Client: How does a binder grip a site where aromatic rings and a proline sit among charged side chains and exposed backbone? It has to cover greasy surface while satisfying polar groups. My target is a bacterial BrnT family toxin, and my binder is a nanobody.

Target: MIIDYDPNKSARNEQERGLPFTAAECFDWDGAVFSEDTRNDYPERRFIGLGKIGERVHVVCFTPITDGIRVISLRKANAREVRSYENATHE

Starting binder: QLQLVESGGGLVQAGGSMRLSCAASRNIFLYVMGWHRQAPGKQRELVAKIYLTLTDYADSVKGRFTISRDNTKNTVYLQMNSLKVEDTAVYYCAAYSMRTDTEYWGQGTQVTVSS

A model of the two together, with the target as the first chain:
């Protein structure tokens, strides 16, 4: 699977959060919970994945591309998002 | 292992409608999901596929068939309208993982269109 991203955004995310967008390669895509981001009228459809990197629940925002995804943002989940993940996966 | 189970097949008159369902045993969100069909004596052919918001259809079914998905149920659908005798086949659900380069197939469901 191709994981594409803006290198400048990835570098800023690493500096501010310790999370380069290459960390999405370790995201548990098969165990994740997904939804569409309809909060704004985006020019392209955006999706939100709630899933683990290691033992921590993370939030990835992405769009579809041919043969993969383009990562828009990556962060640790807050407490409410962790509870939502646990309820949806019965953890 | 990802398991796929098709349902909704059966007998229908030409001009009628039918919806097939494919239930997956786990999350299919990043899979390329597809419907294929095989008529007697013919090669299996792609009918429709869906990857996230991207869909593609065989020319023979465009405008008549619609592929869709419900991610909360891990289910993919094929809505078949304006059915023709030529649509008679065994319909198979398929899933392709771009992460692992792995294909999964259901057992198939028979669709028979009578005149």
């Amino acid at each position: 699977m191709i994981i594409d991203y803006d290198p400048n955004k990835s570098a800023r995310n690493e500096q501010e959060r310790g999370l380069p967008f290459t960390a999405a390669e370790c995201f548990d895509w098969d165990g994740a919970v997904f939804s569409e981001d309809t909060r704004n009228d985006y020019p392209e459809r955006r999706f939100i994945g709630l899933g683990k990197i290691g033992e921590r629940v993370h939030v990835v925002c992405f769009t579809p591309i041919t043969d993969g995804i383009r990562v828009i943002s990556l962060r640790k989940a807050n407490a409410r998002e962790v509870r939502s993940y646990e309820n949806a996966t019965h953890e | 292992q990802l398991q796929l189970v098709e349902s909704g097949g059966g007998l229908v008159q030409a001009g009628g409608s039918m919806r097939l369902s494919c239930a997956a045993s786990r999350n299919i969100f990043l899979y390329v999901m597809g419907w294929h069909r095989q008529a007697p004596g013919k090669q299996r052919e792609l009918v429709a596929k869906i990857y996230l918001t991207l869909t593609d259809y065989a020319d023979s079914v465009k405008g008549r068939f619609t592929i869709s998905r419900d991610n909360t149920k891990n289910t993919v659908y094929l809505q078949m309208n304006s059915l023709k005798v030529e649509d008679t086949a065994v319909y198979y659900c398929a899933a392709y993982s771009m992460r692992t380069d792995t294909e999964y197939w259901g057992q198939g469901t028979q669709v028979t269109v009578s005149s």

Consultant: The complexes here are computed, and every binding outcome is a prediction drawn from them, with nothing measured. Numbering runs sequentially along each chain, without an antibody scheme. Each variant edits the best binder so far, which we call the reference.

Client: Take Y to I at position 51 with M to R at position 98. Binder Y51 hydrogen-bonds to target G68's backbone, while binder M98 touches target M1 and D67 and pairs backbones with M1. Does this gain or lose affinity?

Consultant: It loses a great deal of predicted affinity. No reliable binding arrangement emerges, and the two edits' effects cannot be separated.

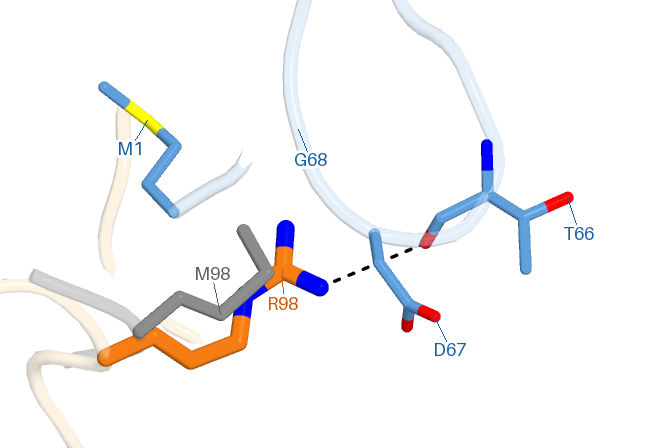
M to R at binder position 98, with the old side chain gray, the new one orange, and target M1, T66, D67 and G68 blue. Here and below, any dashes link polar atoms that lie close in one sampled model; a bond that most other predictions lack is treated as absent in the text.

Client: Should Y to V at position 51, replacing only that partner of target G68, be avoided?

Consultant: Yes, predicted binding drops sharply, and the binder finds no settled position. Valine's side chain cannot hydrogen-bond, though whether that causes the loss is unclear.

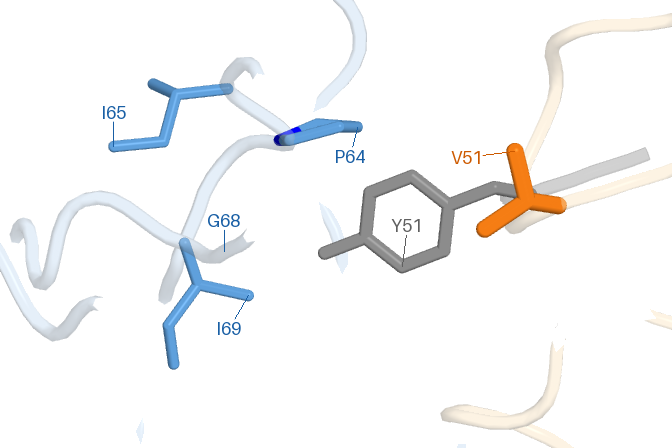
Y to V at binder position 51, near target P64, I65, G68 and I69.

Client: Binder L52 rests against target F47 and P64. Is L to K at position 52 affinity-enhancing or affinity-reducing?

Consultant: It is expected to be strongly reducing. The model offers no trustworthy contacts, but burying a charge against those nonpolar rings is probably costly.

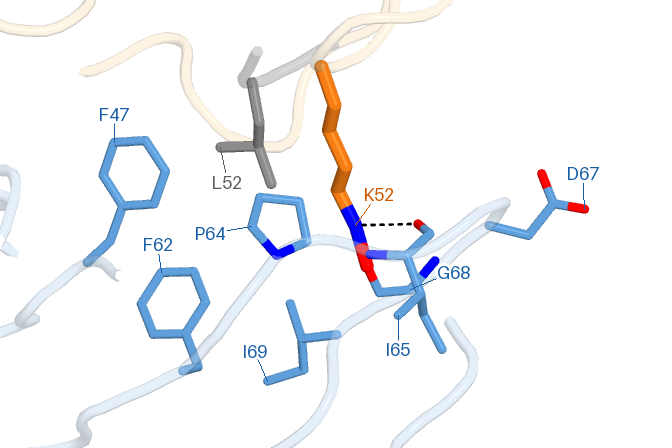
L to K at binder position 52, near target F47, F62 and P64.

Client: Consider N to T at position 27 with Y to G at position 31. Binder N27 touches target F34 and hydrogen-bonds to the backbone of target W29, D30 and A32; binder Y31 grazes target D30. Does the target get a stronger partner?

Consultant: No, a weaker one is predicted. Neither new residue holds a contact, although binder Y51 and L54 gain packing. Lost hydrogen bonds or glycine's flexibility might contribute.

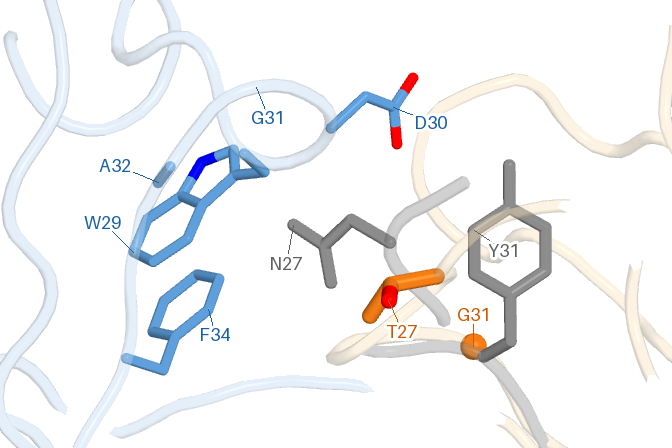
N to T at binder position 27 and Y to G at position 31, near target W29, D30, A32 and F34.

Client: What would you expect from L to F at position 30 with Y to I at position 51? The leucine touches target M1 and W29, and the tyrosine bonds to target G68.

Consultant: Expect much weaker binding, likely. The complex is too uncertain to interpret, and phenylalanine cannot be judged apart from isoleucine.

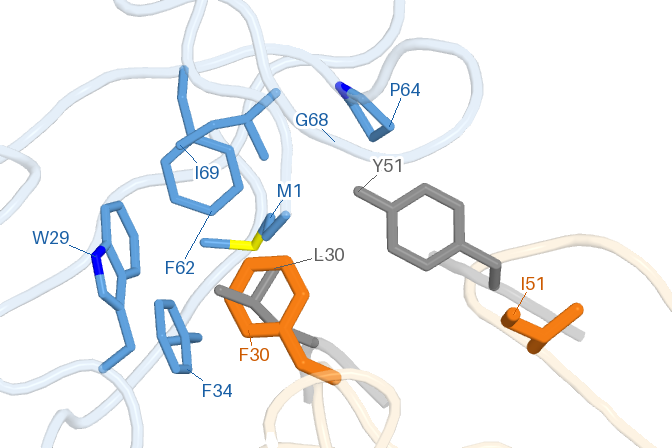
L to F at binder position 30 and Y to I at position 51, near target M1, W29 and G68.

Client: Explain whether Y to T at position 51, again replacing the partner of target G68, gains or loses affinity.

Consultant: Neither; predicted affinity is about conserved, and the reference stays. Threonine makes no lasting contact, but binder L52 gains a backbone hydrogen bond to target R45, and binder T53 shifts onto target P64. The tyrosine's bond is therefore dispensable here. Since threonine is shaped like valine, polarity may explain their difference.

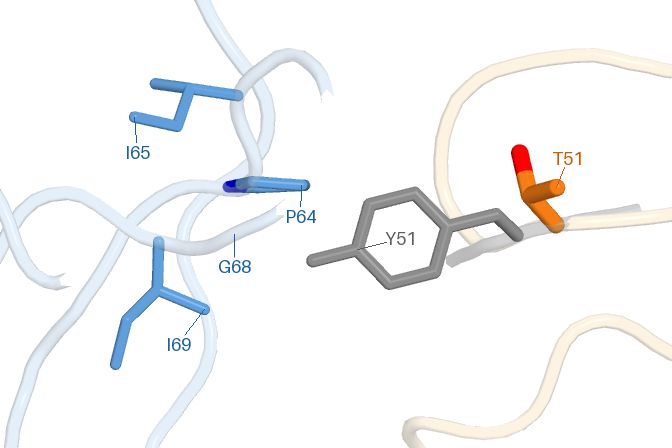
Y to T at binder position 51, near target P64, I65, G68 and I69.

Client: Should R to K at position 26 with M to L at position 98 be avoided? The arginine brushes target D30; the methionine meets target M1 and D67.

Consultant: Not necessarily; the pair is predicted to be neutral and is not carried forward. Leucine, similarly nonpolar, keeps methionine's contacts. Binder N27 loses its hydrogen bonds, perhaps offset by new packing from binder Y51 and L54.

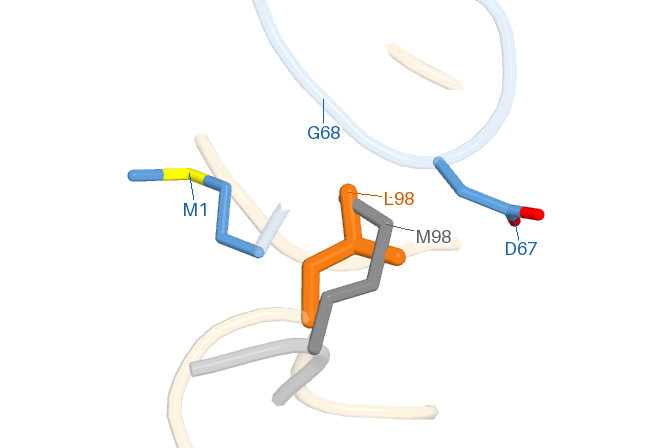
M to L at binder position 98, near target M1, D67 and G68.

Client: Is Y to I at position 51 with M to L at position 98 enhancing or reducing? The tyrosine engages target G68, the methionine target M1 and D67.

Consultant: It is expected to be strongly reducing, with no dependable placement. Leucine is tolerated in the previous variant, so suspicion falls on isoleucine, which is branched and nonpolar like valine.

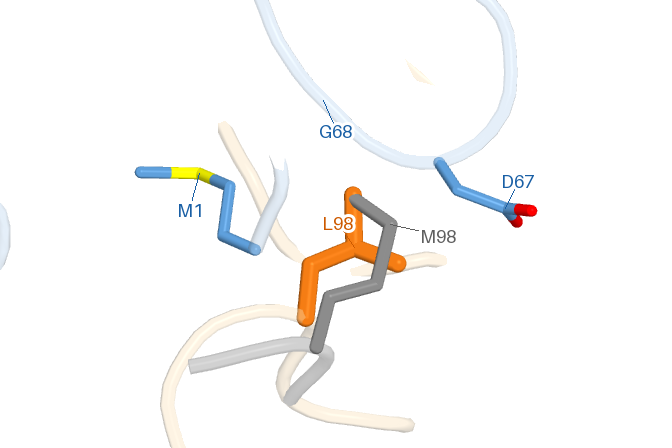
M to L at binder position 98, with the variant laid onto the earlier design's pose, near target M1, D67 and G68.

Client: Binder F29 nestles against target F34, F47 and F62. Binder R99 touches target M1 and W29 and forms a salt bridge with target D30. Does F to L at position 29 with R to F at position 99 make a stronger partner?

Consultant: No, a far weaker one in the predictions, without a convincing complex. Removing the ring from that aromatic cluster or removing the charge could be responsible.

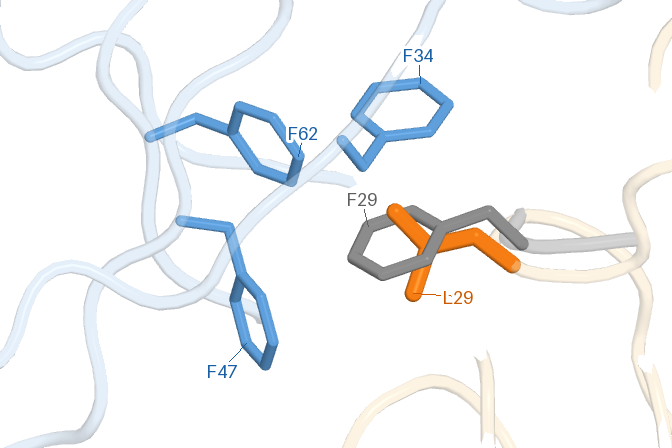
F to L at binder position 29, near target F34, F47 and F62.

Client: What would you expect from Y to I at position 51 with T to G at position 53? The tyrosine bonds to target G68; the threonine lies against target R45 and F47.

Consultant: Expect far weaker binding, probably. The placement is unresolved, as in every variant with binder I51, so this says little about glycine.

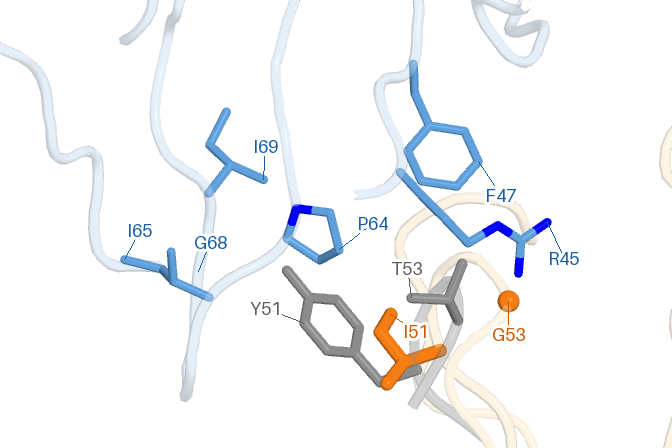
T to G at binder position 53 and Y to I at position 51, near target R45, F47 and G68.

Client: Does R to K at position 26 with Y to W at position 51 gain or lose affinity? The arginine skims target D30, and the tyrosine bonds to target G68.

Consultant: It gains a great deal of predicted affinity, and both edits enter the reference. Binder W51 presses against target M1 and G68 and hydrogen-bonds to the backbone of target I65 and G68. Binder L54 gains target P64 and I65, while binder N27 loses its hydrogen bonds. Binder K26 holds no contact and also appears in a neutral variant, so tryptophan is the likely source, combining a broad ring with a hydrogen-bond donor.

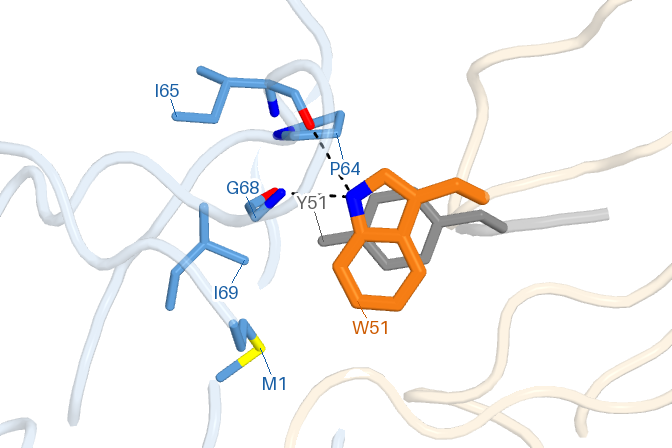
Y to W at binder position 51, near target M1, I65 and G68.

Client: In this reference, binder L30 touches target W29 and F34, and binder L54 touches target P64 and I65. Should L to M at position 30 with L to I at position 54 be avoided?

Consultant: No, the pair boosts predicted binding and becomes the reference. Methionine keeps the old contacts and adds target M1, while isoleucine keeps the same partners. Methionine's flexible reach may help, but neither edit is isolated.

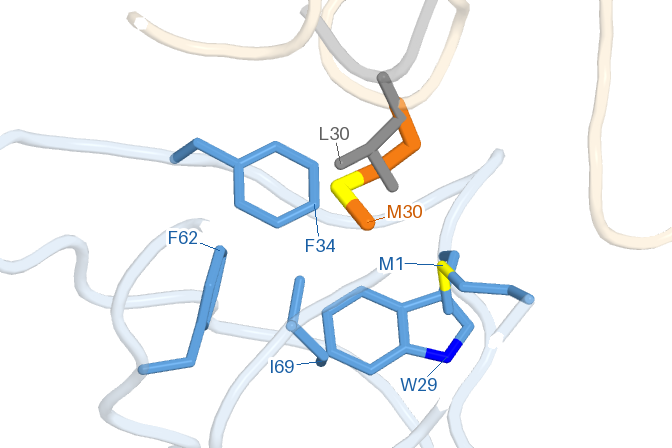
L to M at binder position 30, near target M1, W29 and F34.

Client: Is I to N at position 54 enhancing or reducing, given that the isoleucine covers target P64 and I65?

Consultant: It is expected to be reducing. Asparagine retains target P64 but loses I65, suggesting that a polar amide suits this nonpolar patch less well.

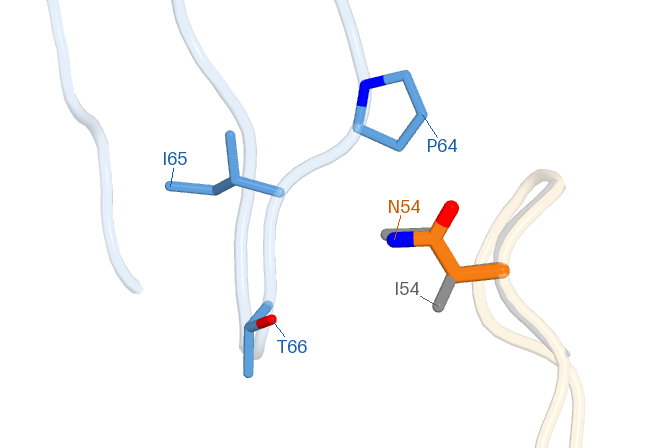
I to N at binder position 54, near target P64, I65 and T66.

Client: Does W to F at position 51 with L to K at position 52 give a stronger partner? The tryptophan engages target M1, I65 and G68; the leucine now touches target P64.

Consultant: No, a much weaker one is predicted, with no credible bound arrangement. Lysine is damaging alone in the starting binder and may suffice here, leaving phenylalanine's own effect unknown.

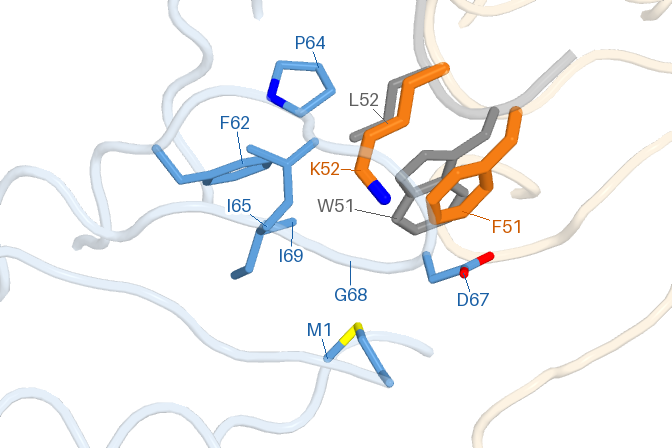
W to F at binder position 51 and L to K at position 52, near target M1, P64, I65 and G68.

Client: What would you expect from F to H at position 29 with T to F at position 53? Binder F29 meets target F34, F47 and F62; binder T53 meets target R45 and F47.

Consultant: Expect much weaker binding, likely. Binder H29 keeps only target F34, binder F53 keeps only target F47, and binder I54 loses target I65. Histidine may be too small and polar for the cluster, or the new phenylalanine too bulky.

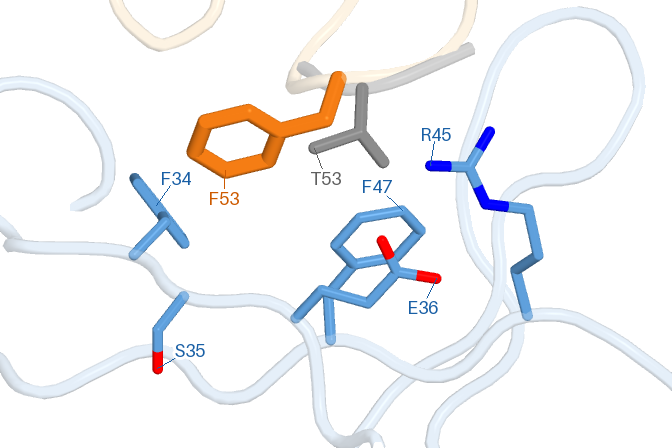
T to F at binder position 53, with the old binder laid onto the new pose, near target F34, R45 and F47.

Client: Binder N27 now bonds to target A32's backbone, and binder Y31 just reaches target D30. Does N to T at position 27 with Y to H at position 31 gain or lose affinity?

Consultant: Neither; modelled affinity is roughly conserved, and the reference stands. Threonine grazes target D30, histidine has no persistent partner, and binder M98 loses its backbone bond to target M1. These hydrogen bonds seem to matter little here.

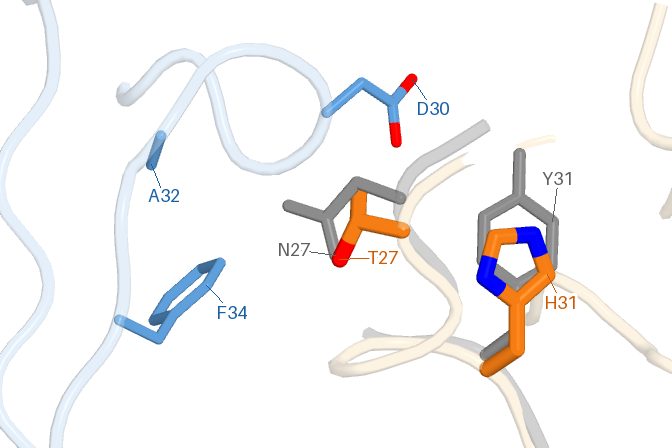
N to T at binder position 27 and Y to H at position 31, near target D30, A32 and F34.

Client: Should L to I at position 52 be avoided? The leucine touches only target P64.

Consultant: No, it boosts predicted binding and is carried forward. Isoleucine touches target F47 as well as P64, probably because branching nearer the backbone fits this surface better.

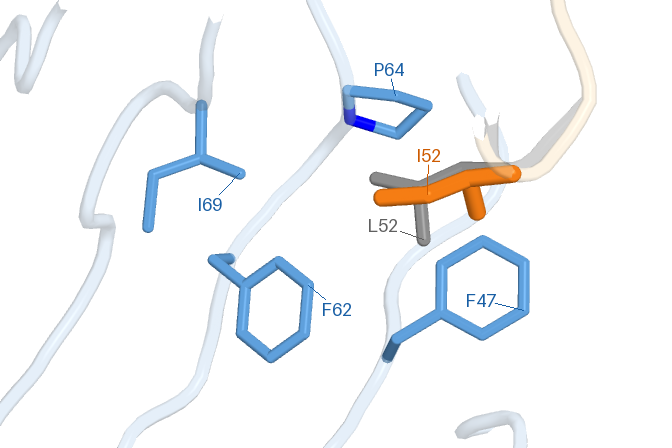
L to I at binder position 52, near target F47, F62, P64 and I69.

Client: Which design is best overall?

Consultant: That last variant, predicted to bind far better than the start. It carries binder K26, M30, W51, I52 and I54.

Final binder: QLQLVESGGGLVQAGGSMRLSCAASKNIFMYVMGWHRQAPGKQRELVAKIWITITDYADSVKGRFTISRDNTKNTVYLQMNSLKVEDTAVYYCAAYSMRTDTEYWGQGTQVTVSS

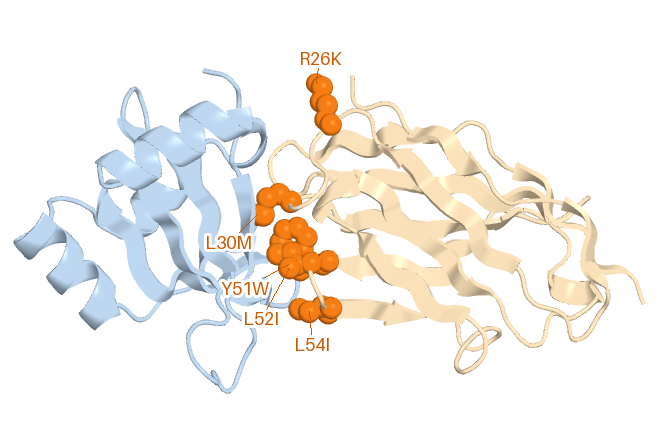
The final complex, with the target pale blue, the binder pale orange, and side chains that differ from the start as orange spheres.

Client: So what does this target want from a binder?

Consultant: The predictions favor fitted nonpolar packing alongside hydrogen bonds to the target's backbone. In the binder's CDR2 loop, that means tryptophan at 51 for target M1, I65 and G68, isoleucine at 52 for target F47 and P64, and an aliphatic residue at 54 for target P64 and I65. In CDR1, they favor keeping phenylalanine at 29 against the aromatic cluster and methionine at 30 beside it, although both are judged only through paired edits.

Binder T53, M98 and R99 complete the interface, while binder positions 26, 27 and 31 tolerate some changes. The predictions argue against valine or isoleucine at 51, lysine at 52 and asparagine at 54, and for caution in replacing binder F29.